# Side-chain requirements for a minibinder against a *Kocuria flava* enzyme

The surface covered by the binder is a largely helical stretch, with adjoining loops, where nonpolar side chains lie among charged ones. It belongs to the target, a mycothiol-dependent enzyme of the maleylpyruvate isomerase family from *Kocuria flava*.

Target sequence: MPWIGPPLGAAMMASARIMEIFAHGQDVRDALGLPPAASPRLRHVAHLAVAARDYAFAQRRMDPPTEPFRVELTHKDETWTWGPADAAQRVHGAALDFALLATRRRHRQDCAVSAEGPDADAWLDVVQAYAGPPGPGREPGSAIR

Starting minibinder, 63 residues: MLSKEEVREIVKEIIEEAKEIAKEYGVEFSITYFAYKYDDEPVVLAKLSLKKNGKTTYLYFPR

Modelled complex:
Amino acid sequence: MPWIGPPLGAAMMASARIMEIFAHGQDVRDALGLPPAASPRLRHVAHLAVAARDYAFAQRRMDPPTEPFRVELTHKDETWTWGPADAAQRVHGAALDFALLATRRRHRQDCAVSAEGPDADAWLDVVQAYAGPPGPGREPGSAIR
Amino acid sequence: MLSKEEVREIVKEIIEEAKEIAKEYGVEFSITYFAYKYDDEPVVLAKLSLKKNGKTTYLYFPR
Repeated sequence: MPWIGPPLGAAMMASARIMEIFAHGQDVRDALGLPPAASPRLRHVAHLAVAARDYAFAQRRMDPPTEPFRVELTHKDETWTWGPADAAQRVHGAALDFALLATRRRHRQDCAVSAEGPDADAWLDVVQAYAGPPGPGREPGSAIR
Repeated sequence: MLSKEEVREIVKEIIEEAKEIAKEYGVEFSITYFAYKYDDEPVVLAKLSLKKNGKTTYLYFPR
């Protein structure tokens, strides 16, 4: 069962609002040929995507990993982290790029995000910060149109 | 499990974000709402018009 099926708590609902505004704001930017914009609010988008890891695997009928990942995302001079520091599998990169990937506004090949470990690598192909079925995503090299 | 009010607030915030982007880049912004009944339920669709240098781009928000 997707975690989105049951009622969300107030904090998760607030994060969902931030994610929707970011994703649709990016649709406007893409239509106008404008660059993505980073902000501290992207931490909430990333948090949704991390919290929904197993849901993302389930949406593709894949078994979720049994162990947590370490996720490290940079925003300006800060690094935002999730998961155990000693986790065997890891994801790291730019927070903006991860948020664009997790909202399906960019293809993985156009994002400065890397994985260490086979499950973390697979996760970058399926990560989503939204509830619902997987979308087709952006085609590679579509970031500027 | 989003309430009707919560959905309305999110759509309002998305429109405000679009206005701010348009303002930042000197893009003429307007919006048209279409309301119709489908299966006895009101349905609202937003059409955003973004105009700059004689070129108009349209975006639609599905519900």

All structures and binding outcomes here are computed predictions, not measurements. Each variant is made from and compared with the template, the best design so far. Residues belong to the binder unless identified as the target's.

## The N-terminus and strand 3

The predicted affinity of the p.Leu2Phe/p.Glu6Asp variant increases. In the N-terminal loop, Leu2 rests on target Met13, whereas Phe2 also reaches target Ala16, Arg17 and Glu20. Position 6, in helix 1, makes only glancing contact before and after. The broad ring is the likelier contributor, although neither mutation is isolated. Both enter the template.

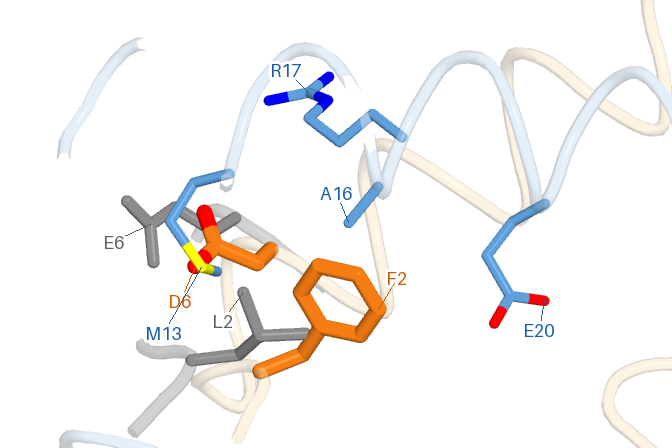
p.Leu2Phe/p.Glu6Asp near target Met13, Ala16, Arg17 and Glu20, with old side chains gray, new ones orange and target residues blue. Only one of the repeated predictions is pictured each time, with dashes for its possible hydrogen bonds; the description keeps to bonds found in a majority of the models.

In the presence of p.Leu59Asp, modelled binding appears greatly diminished. Leu59, in strand 3, lies against target Val28 and Ala31, and with aspartate the binder has no reliable placement. A carboxylate probably loses hydration on this nonpolar patch without compensation. Leucine stays.

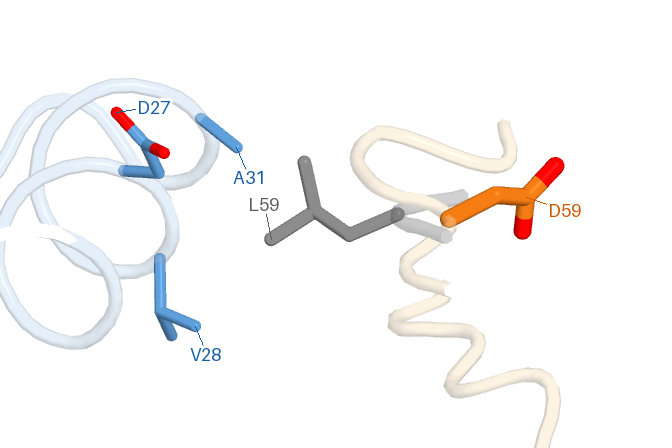
p.Leu59Asp beside target Asp27, Val28 and Ala31.

## Helix 1 and the sheet

With p.Asp6Phe, the binder is expected to bind about as tightly. Phe6 settles against target Met13 and Arg17, which aspartate only grazes, but the added contact brings no evident benefit and the template keeps Asp6.

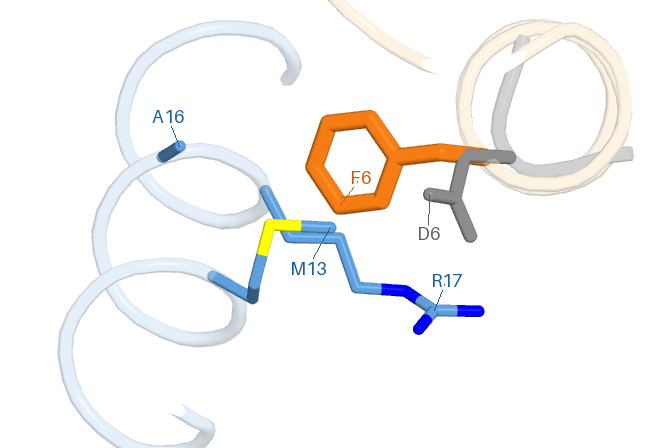
p.Asp6Phe with target Met13, Ala16 and Arg17.

After p.Glu13Asp/p.Val27Leu, predicted affinity is much lower. In the template, Glu13 of helix 1 forms a salt bridge with target Arg17 and touches target Ile21, while loop residue Val27 meets target Leu32. The variant yields no dependable complex, so a shortened acid and a crowded loop both remain possible causes. Neither mutation is kept.

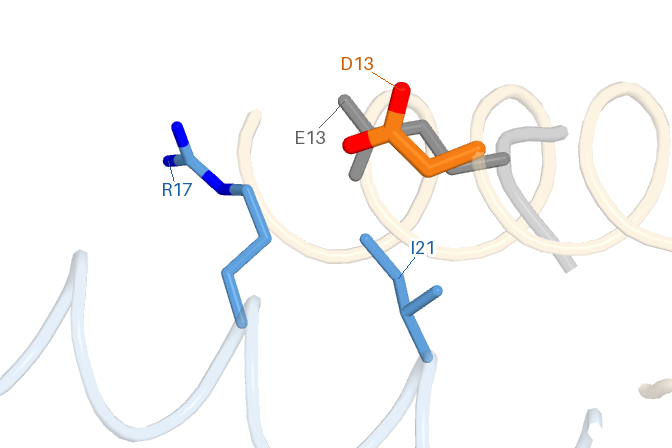
p.Glu13Asp near target Arg17 and Ile21.

The sequence containing p.Glu13Phe/p.Leu50Tyr is predicted to bind far more loosely. It removes the acid paired with target Arg17 and puts a hydroxyl-bearing ring in strand 2, where Leu50 meets target Leu32. Its binding geometry is uncertain, the two effects cannot be separated, and the template stands.

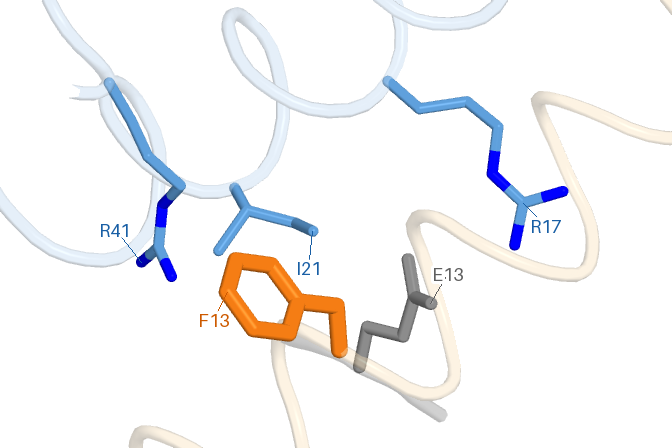
p.Glu13Phe, overlaid on the template's pose, with target Arg17, Ile21 and Arg41.

Variant p.Leu50Val/p.Phe61Tyr is predicted to be strongly affinity-lowering. Valine shortens the side chain facing target Leu32, and tyrosine adds a hydroxyl to the strand 3 ring resting on target His24. Lost packing or a buried polar group could be responsible, but no trustworthy arrangement emerges. Both are discarded.

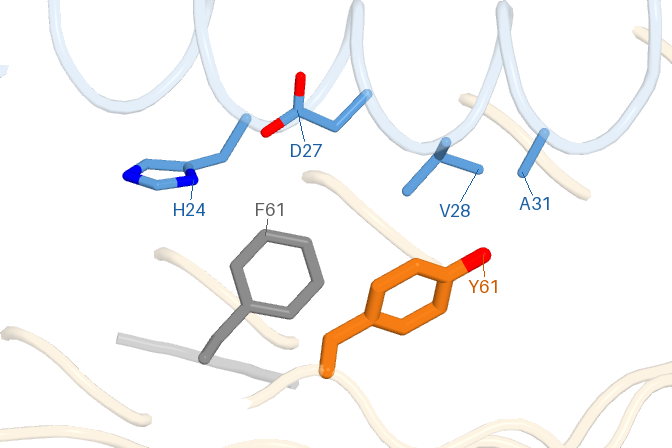
p.Phe61Tyr, overlaid on the template's pose, with target His24, Asp27, Val28 and Ala31.

The computed affinity of the p.Leu50Phe variant increases. Phe50 keeps leucine's contact with target Leu32 and adds target Val28, suggesting that the ring fills this nonpolar patch more fully. Elsewhere, Asp6 gains a salt bridge to target Arg17, while Val27 leaves target Leu32 and Leu59 leaves target Ala31. Phe50 joins the template.

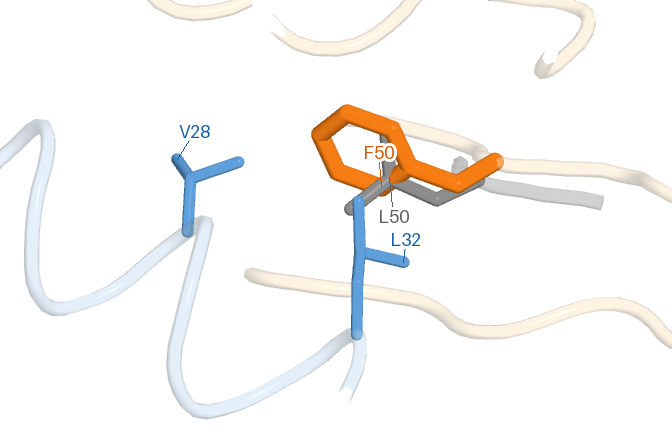
p.Leu50Phe beside target Val28 and Leu32.

## The margins and the far end of helix 1

In the presence of p.Met1Gln/p.Glu41His, modelled binding appears enhanced. The terminal Met1 brushes target Trp3, Leu8 and Met13, and Gln1 only the last of these. Position 41, in strand 2, has no persistent target contact in either form. The contacts do not explain the gain, but both mutations are carried forward.

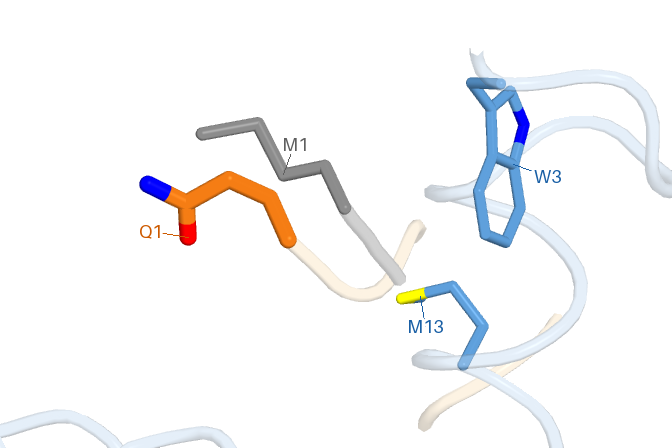
p.Met1Gln near target Trp3 and Met13.

With p.Ile21Leu, the binder is expected to bind about as tightly. This helix 1 residue exchanges target Gly25 and Val28 for target Leu32 and Leu34, keeping target Arg29. Nearby, Val27 regains target Leu32, while Glu24 loses its salt bridge to target Arg29. Gains and losses seem to cancel, and the template is unchanged.

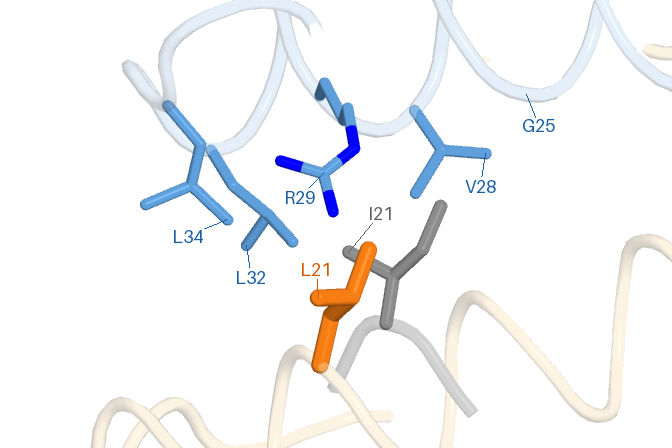
p.Ile21Leu among target Gly25, Val28, Arg29, Leu32 and Leu34.

After p.Ile21Leu/p.Tyr25Gln/p.Leu48Phe, predicted affinity is higher. Leu21 lies against target Arg29 and Leu34, and Gln25, a helical turn later, preserves tyrosine's contact with target Leu34. In strand 2, Phe48 reaches target Val28, whereas Leu48 has no stable partner. Since p.Ile21Leu alone is neutral, the gain presumably requires one or both of the other mutations. All three are adopted.

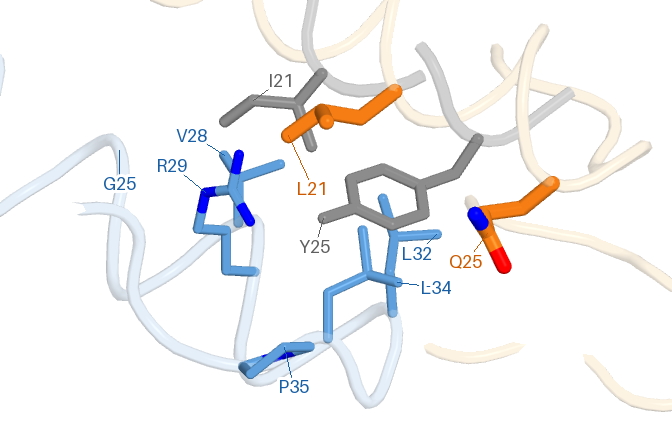
p.Ile21Leu/p.Tyr25Gln with target Val28, Arg29, Leu32, Leu34 and Pro35.

## The contact face of helix 1

The sequence containing p.Glu13Arg is predicted to bind with essentially unchanged tightness. Arg13 still touches target Ile21 but gives up the salt bridge to target Arg17, which pairs with Asp6 instead. That exchange may explain why the charge reversal is tolerated. The template retains Glu13.

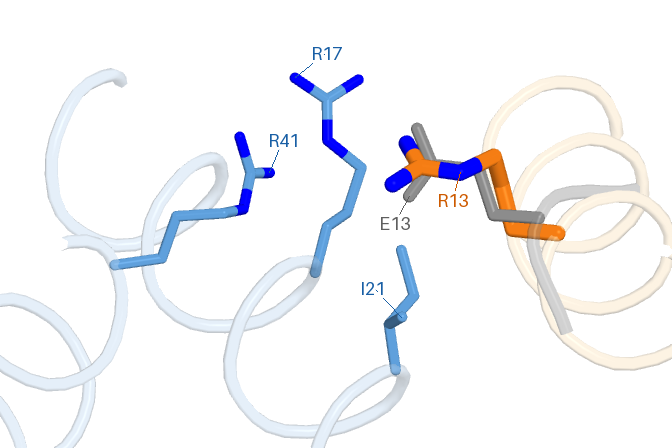
p.Glu13Arg near target Arg17, Ile21 and Arg41.

Variant p.Ile14Tyr/p.Ala18Trp is predicted to be strongly affinity-lowering. Ile14 and Ala18 face target His24 and Val28, respectively, and the variant cannot be positioned with confidence. Two large rings probably do not fit where the helices approach closely, though either might be the cause. Neither is retained.

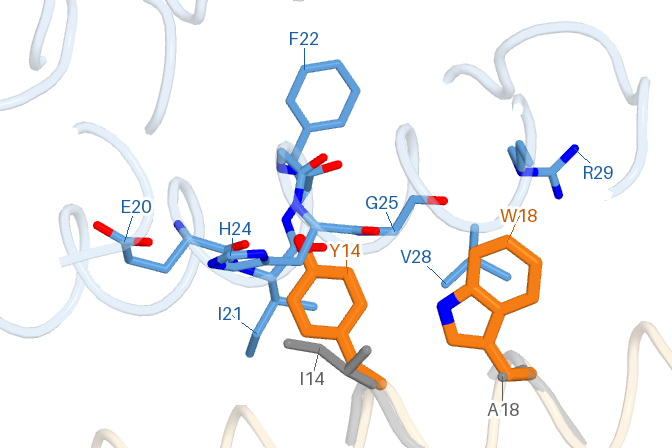
p.Ile14Tyr/p.Ala18Trp, overlaid on the template's pose, with target Ile21, His24, Gly25 and Val28.

The modelled affinity of the p.Ile14Gln variant decreases sharply. Gln14 still meets target His24, but the binder shifts and Phe2 loses target Met13, Ala16 and Arg17. A polar amide here seems to disturb the seating of the helix, despite new contacts by Leu21 and Phe61. Ile14 stays.

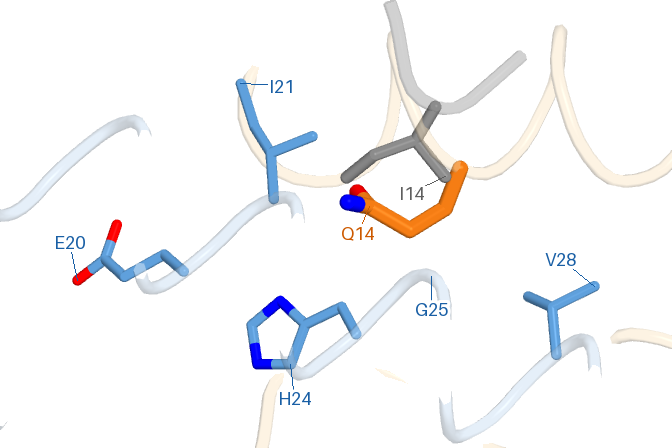
p.Ile14Gln beside target Glu20, Ile21 and His24.

In the presence of p.Leu21Gln/p.Thr57Arg, predicted binding appears diminished. Gln21 keeps target Leu34 but loses target Arg29, and in strand 3 Arg57 only skims target Ala31, on which threonine rests. The binder moves, and its C-terminal Arg63 loses a salt bridge to target Asp27. Poorer packing at either site may contribute, and the pair is dropped.

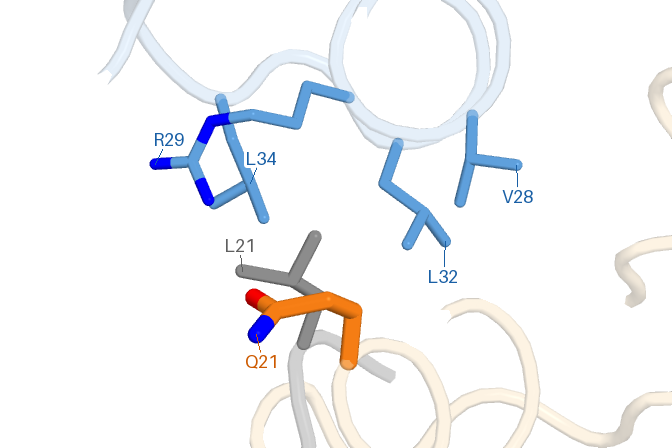
p.Leu21Gln with target Val28, Arg29, Leu32 and Leu34.

## The N-terminal loop, strand 2 and the helix

With p.Phe2Tyr/p.Phe48Trp, the binder is expected to bind much less tightly. Tyr2 gains hydrogen bonds to target Glu20 and the backbone of target Ala16, but loses target Arg17. Trp48 remains on target Val28, while Arg63 parts from target Asp27. The new hydrogen bonds may not repay the cost of burying a hydroxyl or fitting a larger ring. Both phenylalanines stay.

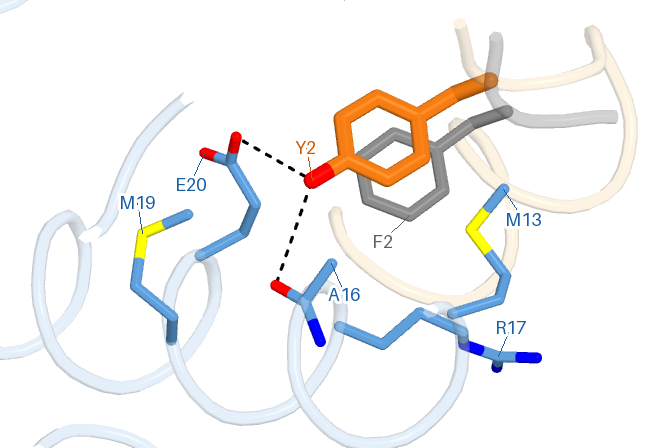
p.Phe2Tyr near target Met13, Ala16, Arg17 and Glu20.

After p.Val11Ala/p.Val43His, computed affinity is higher. Neither position 11 in helix 1 nor position 43 in strand 2 contacts the target consistently, before or after, so the contacts offer no explanation. Both mutations enter the template.

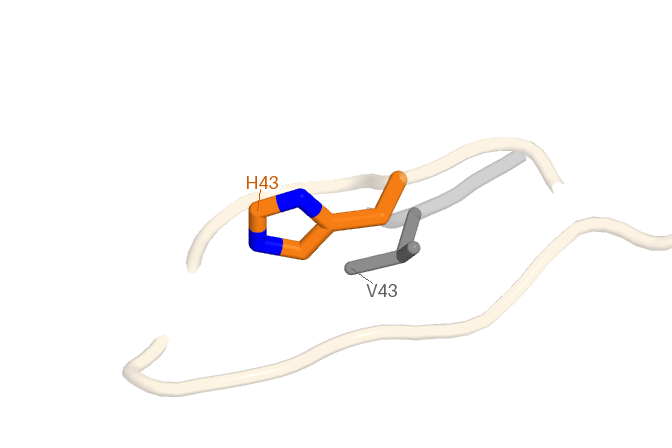
p.Val43His, with no target residue close enough to be drawn.

The sequence containing p.Glu13Arg/p.Ile14Val is predicted to bind with about the same tightness. Arg13 keeps target Ile21 but approaches the like charge of target Arg41, and Phe61 loses target Asp27. Val14 preserves the contact with target His24, suggesting that a smaller branched hydrocarbon can serve here. The pair is not adopted.

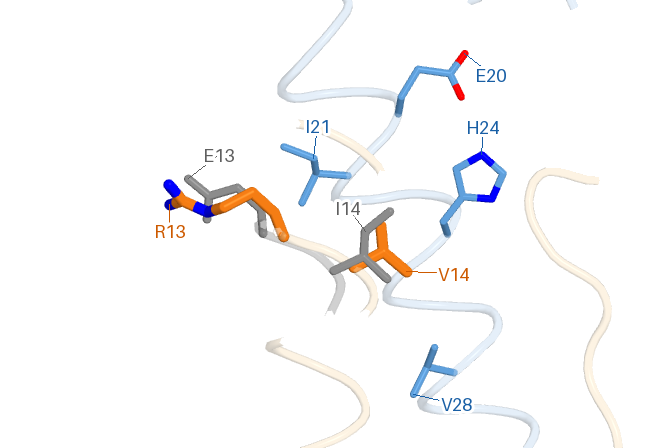
p.Glu13Arg/p.Ile14Val with target Glu20, Ile21, His24 and Val28.

## The interface as a whole

The best design carries p.Met1Gln/p.Leu2Phe/p.Glu6Asp/p.Val11Ala/p.Ile21Leu/p.Tyr25Gln/p.Glu41His/p.Val43His/p.Leu48Phe/p.Leu50Phe. It is predicted to bind far more tightly than the starting design, through a confidently modelled interface.

Final sequence: QFSKEDVREIAKEIIEEAKELAKEQGVEFSITYFAYKYDDHPHVLAKFSFKKNGKTTYLYFPR

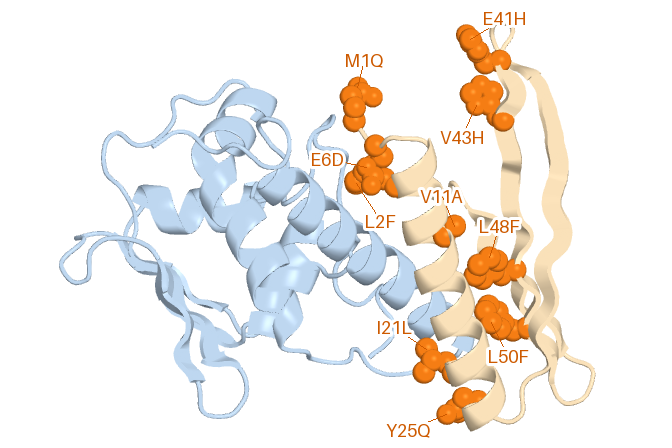
The final complex, with the target pale blue, the binder pale orange and side chains that differ from the start as orange spheres.

The predictions favor a mostly nonpolar face laid along the target's helical surface. At one end, Phe2 covers target Met13, Ala16, Arg17 and Glu20. At the other, Phe48, Phe50 and Leu59 cover the patch formed by target Val28, Ala31 and Leu32, with leucine or isoleucine at position 21 beside target Arg29. Between them, the favored designs keep isoleucine or valine at 14 and Phe61 against target His24, and a small alanine at 18. An acid is paired with target Arg17, apparently from either position 6 or 13.

The clearest changes to avoid are an acid at 59 and a polar amide at 14. Evidence from paired mutations also argues, less specifically, against large rings at 14 and 18, tyrosine or tryptophan in place of the interface phenylalanines, and long polar side chains at 21 and 57. Extra contacts or hydrogen bonds alone do not ensure tighter predicted binding.